# Nanobody edits against an Armatimonas NarL/FixJ family DNA-binding response regulator

Target response regulator: MSTQPNRITTSCPLTPALKNLLETAVLLRTTNNKILADYLCVSEETVKSGFRRIGQQIQTHSRSETLLHALLQGWVVPPFEFRS

Starting nanobody, numbered sequentially: EVQLVESGGGLVQPGGSLRLSCAASGRSISKYDMAWYRQAPGKGRELVAGIISTGTAMYADSVKGRFTISRDNAKNTLYLQMNSLRPEDTAVYYCAAIRFRDDDDDDTVNNGFYYWGQGTLVTVSS

In silico complex, binder last:
Amino acid sequence: MSTQPNRITTSCPLTPALKNLLETAVLLRTTNNKILADYLCVSEETVKSGFRRIGQQIQTHSRSETLLHALLQGWVVPPFEFRS
Amino acid sequence: EVQLVESGGGLVQPGGSLRLSCAASGRSISKYDMAWYRQAPGKGRELVAGIISTGTAMYADSVKGRFTISRDNAKNTLYLQMNSLRPEDTAVYYCAAIRFRDDDDDDTVNNGFYYWGQGTLVTVSS
């Protein structure tokens, strides 16, 4: 498997990493460290640290809570938002 | 597969109240994050309230203090209590079930999902 995502051609930007982490989690429907790290071309530790920093900043206690909060605030959009 | 059926919509005057229900079948909702979205005529869907599987509720600013999301896992049902309704709350309301795959999921849970109900219409008008 290559170090870059297939068919989803977003490059692996290192910055601004936190929003991109959440966008990727919503797009791929996962908070799995390995899947996200592979897609983003970062380490699993970077993914873990990213979620920890976001959780501390917005006062959430799980990755699901973090993602639901981001969806609520409109920071990220789920894949089907444009099929109204 | 999860099937979601919304009910409780209707016509109500400004300042009124409605309670929406979302009956789930196929799977227990206890493991899922649940949400209410709404779509006003000619507009995109917006998230109005969510509740994570552990029970924490979150709300869009436009509905805070007026809407309350809750779930009854024994009835496999999600609720939205809507008070102090305004004409701008007029929309089709959709129930959603959301699962994000995480590191601890076993082999049988390979992908997350978004499931949507068919919607129930709420009209707030004099």

All structures, and every gain, loss or retention of binding, are computed rather than measured.

## D33Y, F100R and D103S

Variant D33Y/F100R/D103S has far lower predicted target affinity than the starting design. The edits replace CDR1 Asp33, which hydrogen-bonds to target Ser64; CDR3 Phe100, which lies against target Val26, Arg29, Thr30 and Leu67; and CDR3 Asp103, which hydrogen-bonds to target Asn32 and Asn33. The variant cannot be placed reliably, and the three effects cannot be separated.

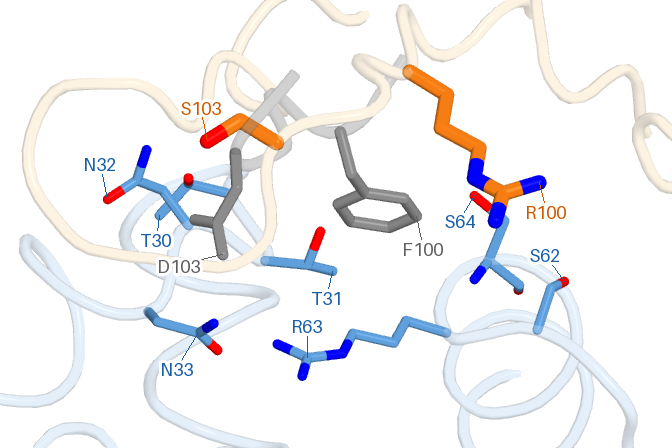
F100R and D103S overlaid on the earlier pose near target Asn32 and Asn33, with old side chains gray, new ones orange and target residues blue. Only one of the repeated predictions is pictured each time, with dashes for its possible hydrogen bonds; the discussion ignores those that don't recur across predictions.

## F100W and R101Q

The F100W/R101Q variant is predicted to bind more tightly than the starting design and becomes the working design. In CDR3, Trp100 gives up target Thr30 but adds Thr31, Ser64 and Leu71, suggesting that the larger ring fills this surface better. Binder Gln101 preserves the backbone pairing with target Arg29, Thr31 and Asn32. Either edit may contribute.

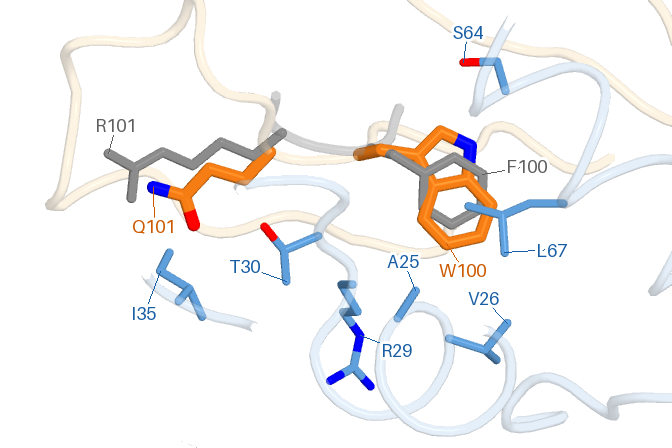
F100W and R101Q with target Val26, Arg29, Thr30, Ser64 and Leu67.

## M58L and G112E

For target binding, M58L/G112E is a predicted regression from the working design. CDR2 Met58 spans target Glu65, Leu68, His69 and Leu72, whereas the shorter, branched leucine reaches only Leu68 and His69. In CDR3, Gly112 grazes target Arg29, but glutamate finds no lasting partner despite its complementary charge.

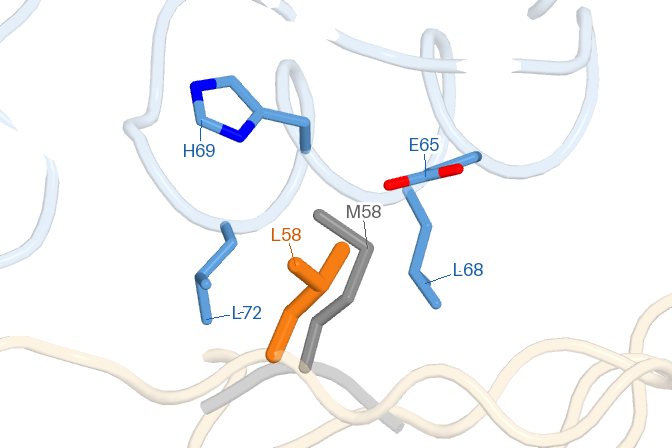
M58L with target Glu65, Leu68, His69 and Leu72.

## D102G and G112L

Variant D102G/G112L has lower computed affinity than the working design. In CDR3, Gly102 loses a backbone hydrogen bond to target Asn32, while Leu112 gains packing against target Val26 and Arg29. The binder shifts, and its Asp33 and Ile52 lose contacts with target Ser64, so the losses may outweigh the new packing.

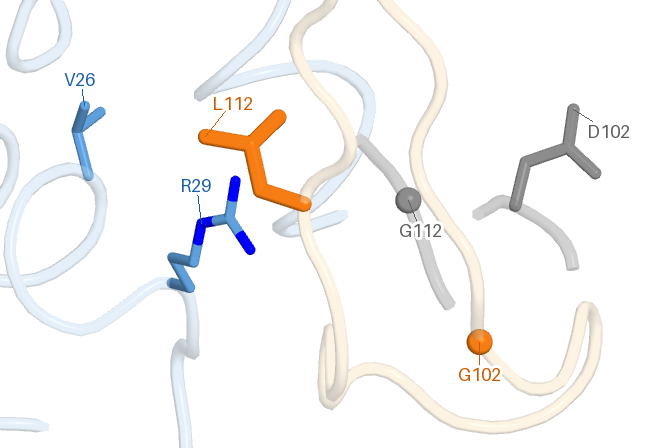
G112L and D102G with target Val26 and Arg29, the old binder overlaid on the new pose.

## Q101P and Y114I

The Q101P/Y114I variant is expected to bind more weakly than the working design. Proline lacks an amide hydrogen, which probably helps explain why binder position 101 loses its backbone pairing. Further along CDR3, Tyr114 hydrogen-bonds to the target Val26 backbone and contacts Arg29, Pro78 and Pro79; isoleucine meets only target Phe82.

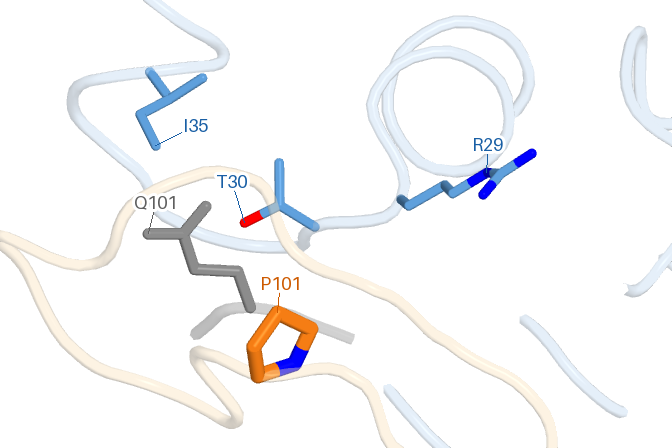
Q101P with target Arg29, Thr30 and Ile35.

## T56K and D102S

T56K/D102S brings essentially no change in predicted binding, and the working design stays as it is. CDR2 Lys56 turns a glancing contact with target Glu65 into a salt bridge, while CDR3 Ser102 keeps the backbone hydrogen bond to target Asn32. Lost packing against target Pro78 and Phe82 may offset the new charge pair.

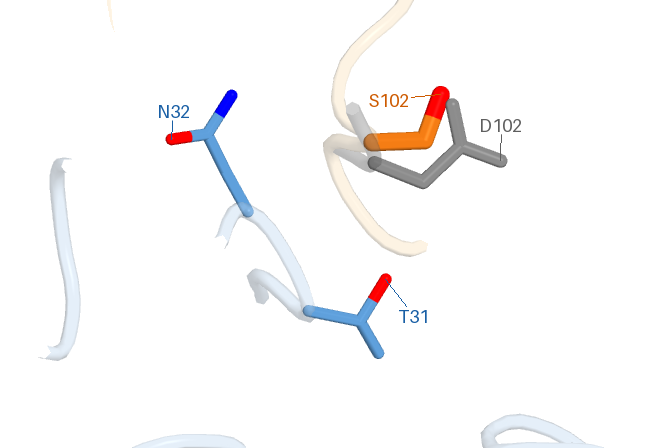
D102S with target Thr31 and Asn32.

## W100T and D102L

Variant W100T/D102L has much lower modelled affinity than the working design. Binder Thr100 hydrogen-bonds to target Ser64 but no longer reaches Val26, Arg29, Thr31 or Leu71, and binder Leu102 loses the bond to target Asn32. The pose moves and binder Gln101 loses part of its backbone bonding, suggesting a poorly seated CDR3.

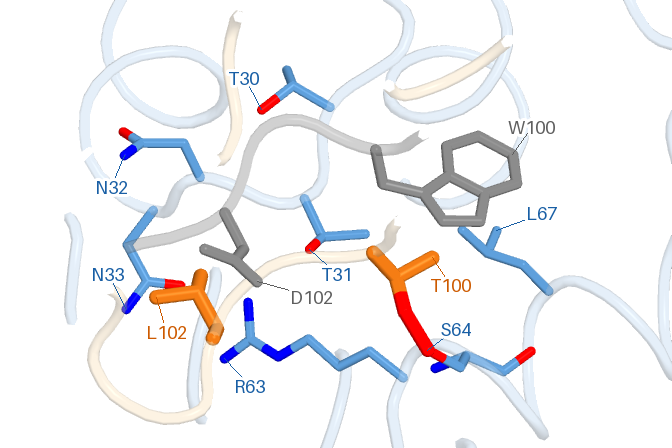
W100T and D102L with target Asn32, Ser64 and Leu67.

## M58F and W100V

The M58F/W100V variant is predicted to bind far more weakly than the working design. A rigid ring replaces the flexible CDR2 methionine beside target Leu68 and His69, and a small branched residue replaces the broad CDR3 tryptophan. Both could spoil the fit, but no dependable pose emerges to show how.

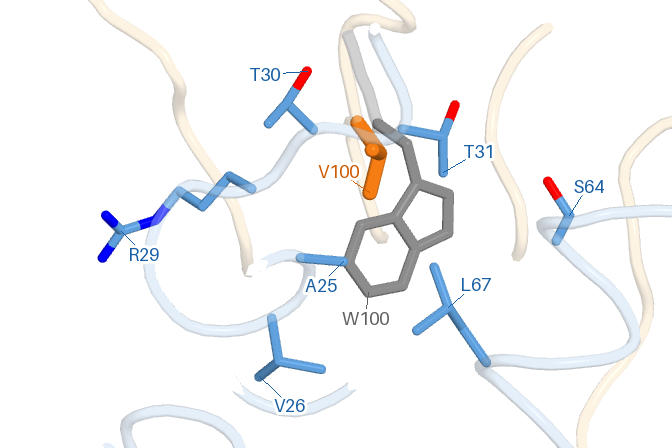
W100V overlaid on the earlier pose near target Val26, Arg29 and Leu67.

## R99Y and W100L

R99Y/W100L is a step back from the working design in computed binding. CDR3 position 99 only brushes target Arg29 with either side chain. Binder Leu100 retains just target Arg29 and Leu67, and neighbouring Gln101 loses its backbone bonds to target Arg29 and Thr30. Hydrophobicity alone seems insufficient at position 100.

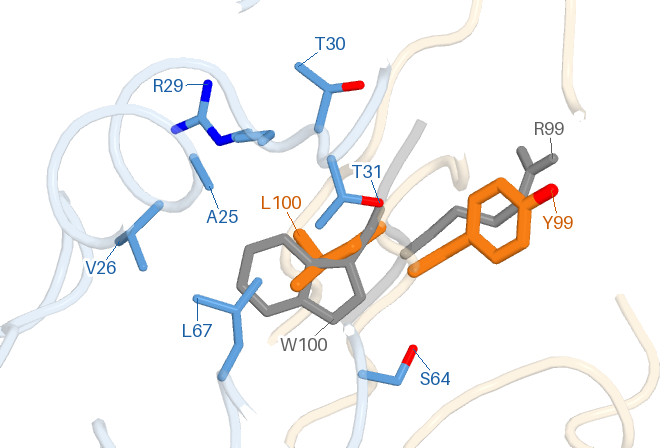
W100L and R99Y with target Val26, Arg29, Thr30 and Leu67.

## G50D and Y115F

Variant G50D/Y115F has far lower predicted affinity than the working design. CDR2 Gly50 sits close to target Leu68, so aspartate may force a charge against a nonpolar surface. CDR3 Tyr115, which only skims target Arg83, loses its hydroxyl. Without a reliable pose, the cause remains uncertain.

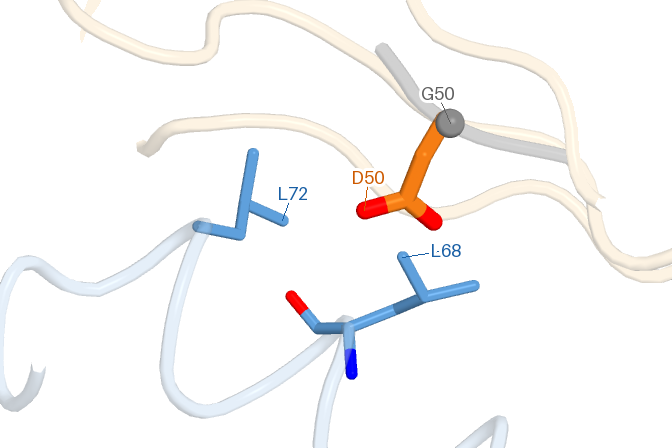
G50D with target Leu68 and Leu72.

## I52P and T56I

The I52P/T56I variant is modelled as a weaker binder than the working design. In CDR2, Pro52 keeps target Glu65 but trades Ser64 for Leu68, and Ile56 loses threonine's faint contact with target Glu65. Binder Asp33 also loses its hydrogen bond to target Ser64, perhaps because proline alters the local backbone geometry.

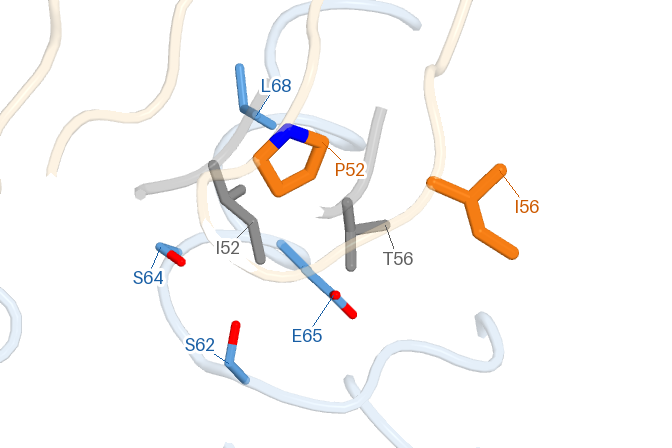
I52P and T56I with target Ser64, Glu65 and Leu68.

## W100F and G112K

W100F/G112K is a large predicted regression from the working design. The restored binder Phe100 keeps target Arg29, Thr31 and Leu67 but misses Val26, Ser64 and Leu71, and binder Gln101 loses backbone pairing with target Arg29 and Asn32. Binder Lys112 makes no stable contact, and its charge may be unwelcome near target Arg29.

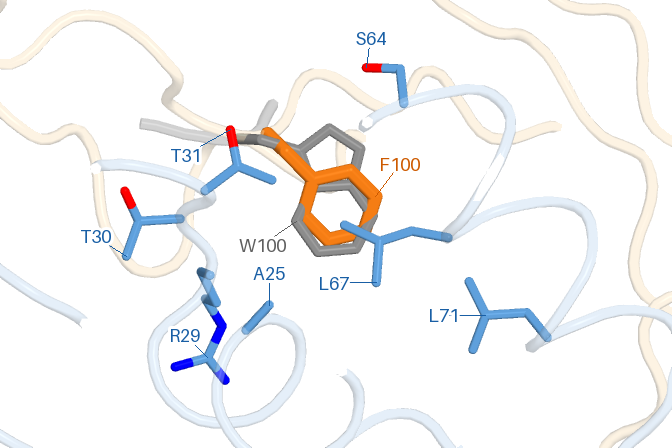
W100F with target Arg29, Ser64, Leu67 and Leu71.

## Y59F and D102T

Variant Y59F/D102T has higher predicted affinity than the working design, and both edits are carried forward. CDR2 position 59 remains in marginal contact with target Leu72. CDR3 Thr102 only grazes target Thr31 and Asn32, whereas aspartate makes a backbone hydrogen bond to the latter. These contacts do not explain the gain.

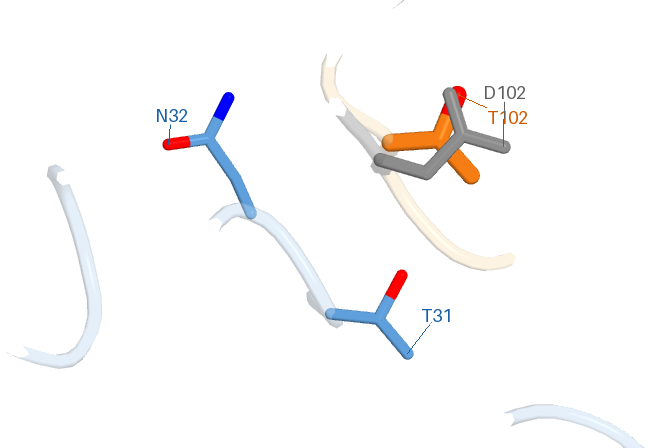
D102T with target Thr31 and Asn32.

## G50L and F113Y

The G50L/F113Y variant is expected to bind less tightly than the working design. CDR2 Leu50 now rests against target Leu68, but binder Asp33 loses its bond to target Ser64, and binder Ile52 leaves target Ser64 and Glu65. The added bulk may displace these neighbours. CDR3 position 113 still only brushes target Arg29.

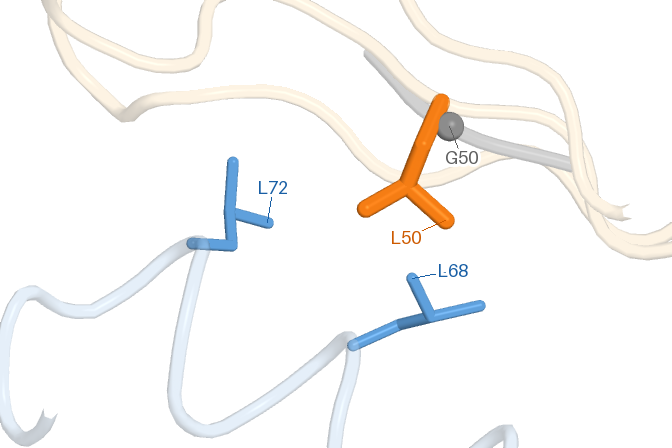
G50L with target Leu68 and Leu72.

## M58E and Q101Y

M58E/Q101Y is a regression from the working design in modelled binding. CDR2 Glu58 gains a hydrogen bond to target His69 but gives up Glu65 and Leu68. CDR3 Tyr101 loses the backbone bonds to target Arg29, Thr30 and Thr31, and the binder shifts, suggesting that the bulky ring fits poorly beside this loop.

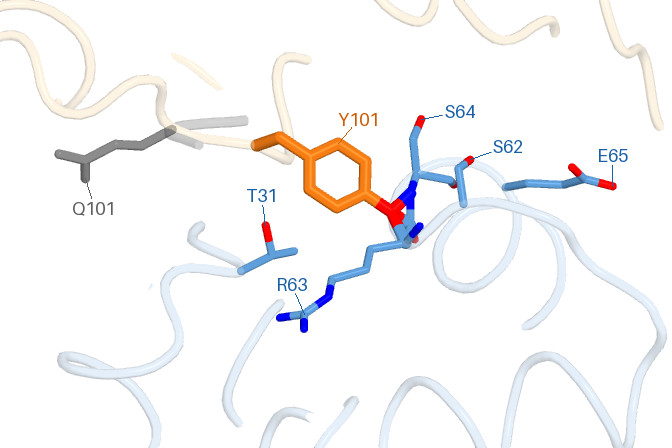
Q101Y with target Thr31, Arg63 and Ser64, the old binder overlaid on the new pose.

## M58E, F59L and Y114V

Variant M58E/F59L/Y114V has higher computed affinity than the working design, and all three edits are kept. Binder Glu58 again hydrogen-bonds to target His69, here retaining both Leu68 and Leu72, while binder Leu59 stays peripheral. CDR3 Val114 keeps only target Arg29, and binder Trp100 loses target Leu71. New packing may compensate: binder Thr56, Gln101 and Trp116 meet target Glu65, Ile35 and Phe82, respectively.

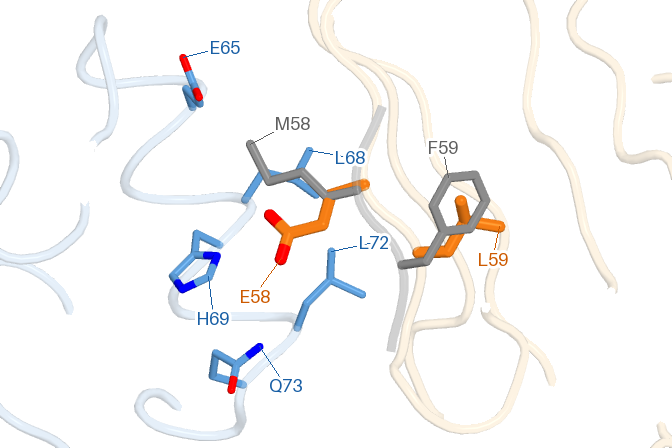
M58E and F59L with target Glu65, Leu68, His69 and Leu72.

## The combined edits

The best design carries M58E, Y59L, F100W, R101Q, D102T and Y114V, and is predicted to bind far better than the starting nanobody.

Final sequence: EVQLVESGGGLVQPGGSLRLSCAASGRSISKYDMAWYRQAPGKGRELVAGIISTGTAELADSVKGRFTISRDNAKNTLYLQMNSLRPEDTAVYYCAAIRWQTDDDDDTVNNGFVYWGQGTLVTVSS

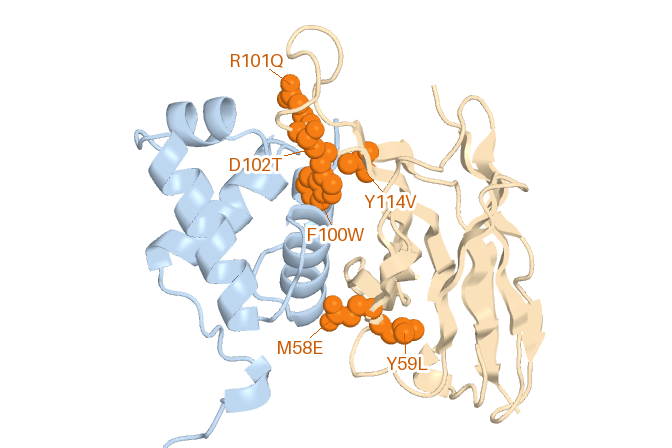
The final complex, with the target pale blue, the binder pale orange and side chains that differ from the start as orange spheres.

## What the predictions favor

In CDR3, the predictions favor tryptophan at position 100, lying across target Val26, Arg29 and Leu67. Every variant that replaces it fares worse, although each carries another edit. Binder position 101 should preserve backbone pairing with the target loop from Arg29 to Asn32, as glutamine and arginine do, with binder Asp103 hydrogen-bonding to target Asn32 and Asn33.

Along the target helix from Ser64 to Leu72, the favored binder offers a hydrogen bond from Asp33, nonpolar packing from Leu47 and Ile52, and a flexible, unbranched methionine or glutamate at position 58. Binder positions 59, 102 and 114 accept some substitutions, with outcomes that may depend on accompanying edits.

On the evidence of combined edits, the predictions argue against smaller residues at binder position 100, proline or tyrosine at 101, proline at 52, and bulk or charge in place of Gly50 or Gly112.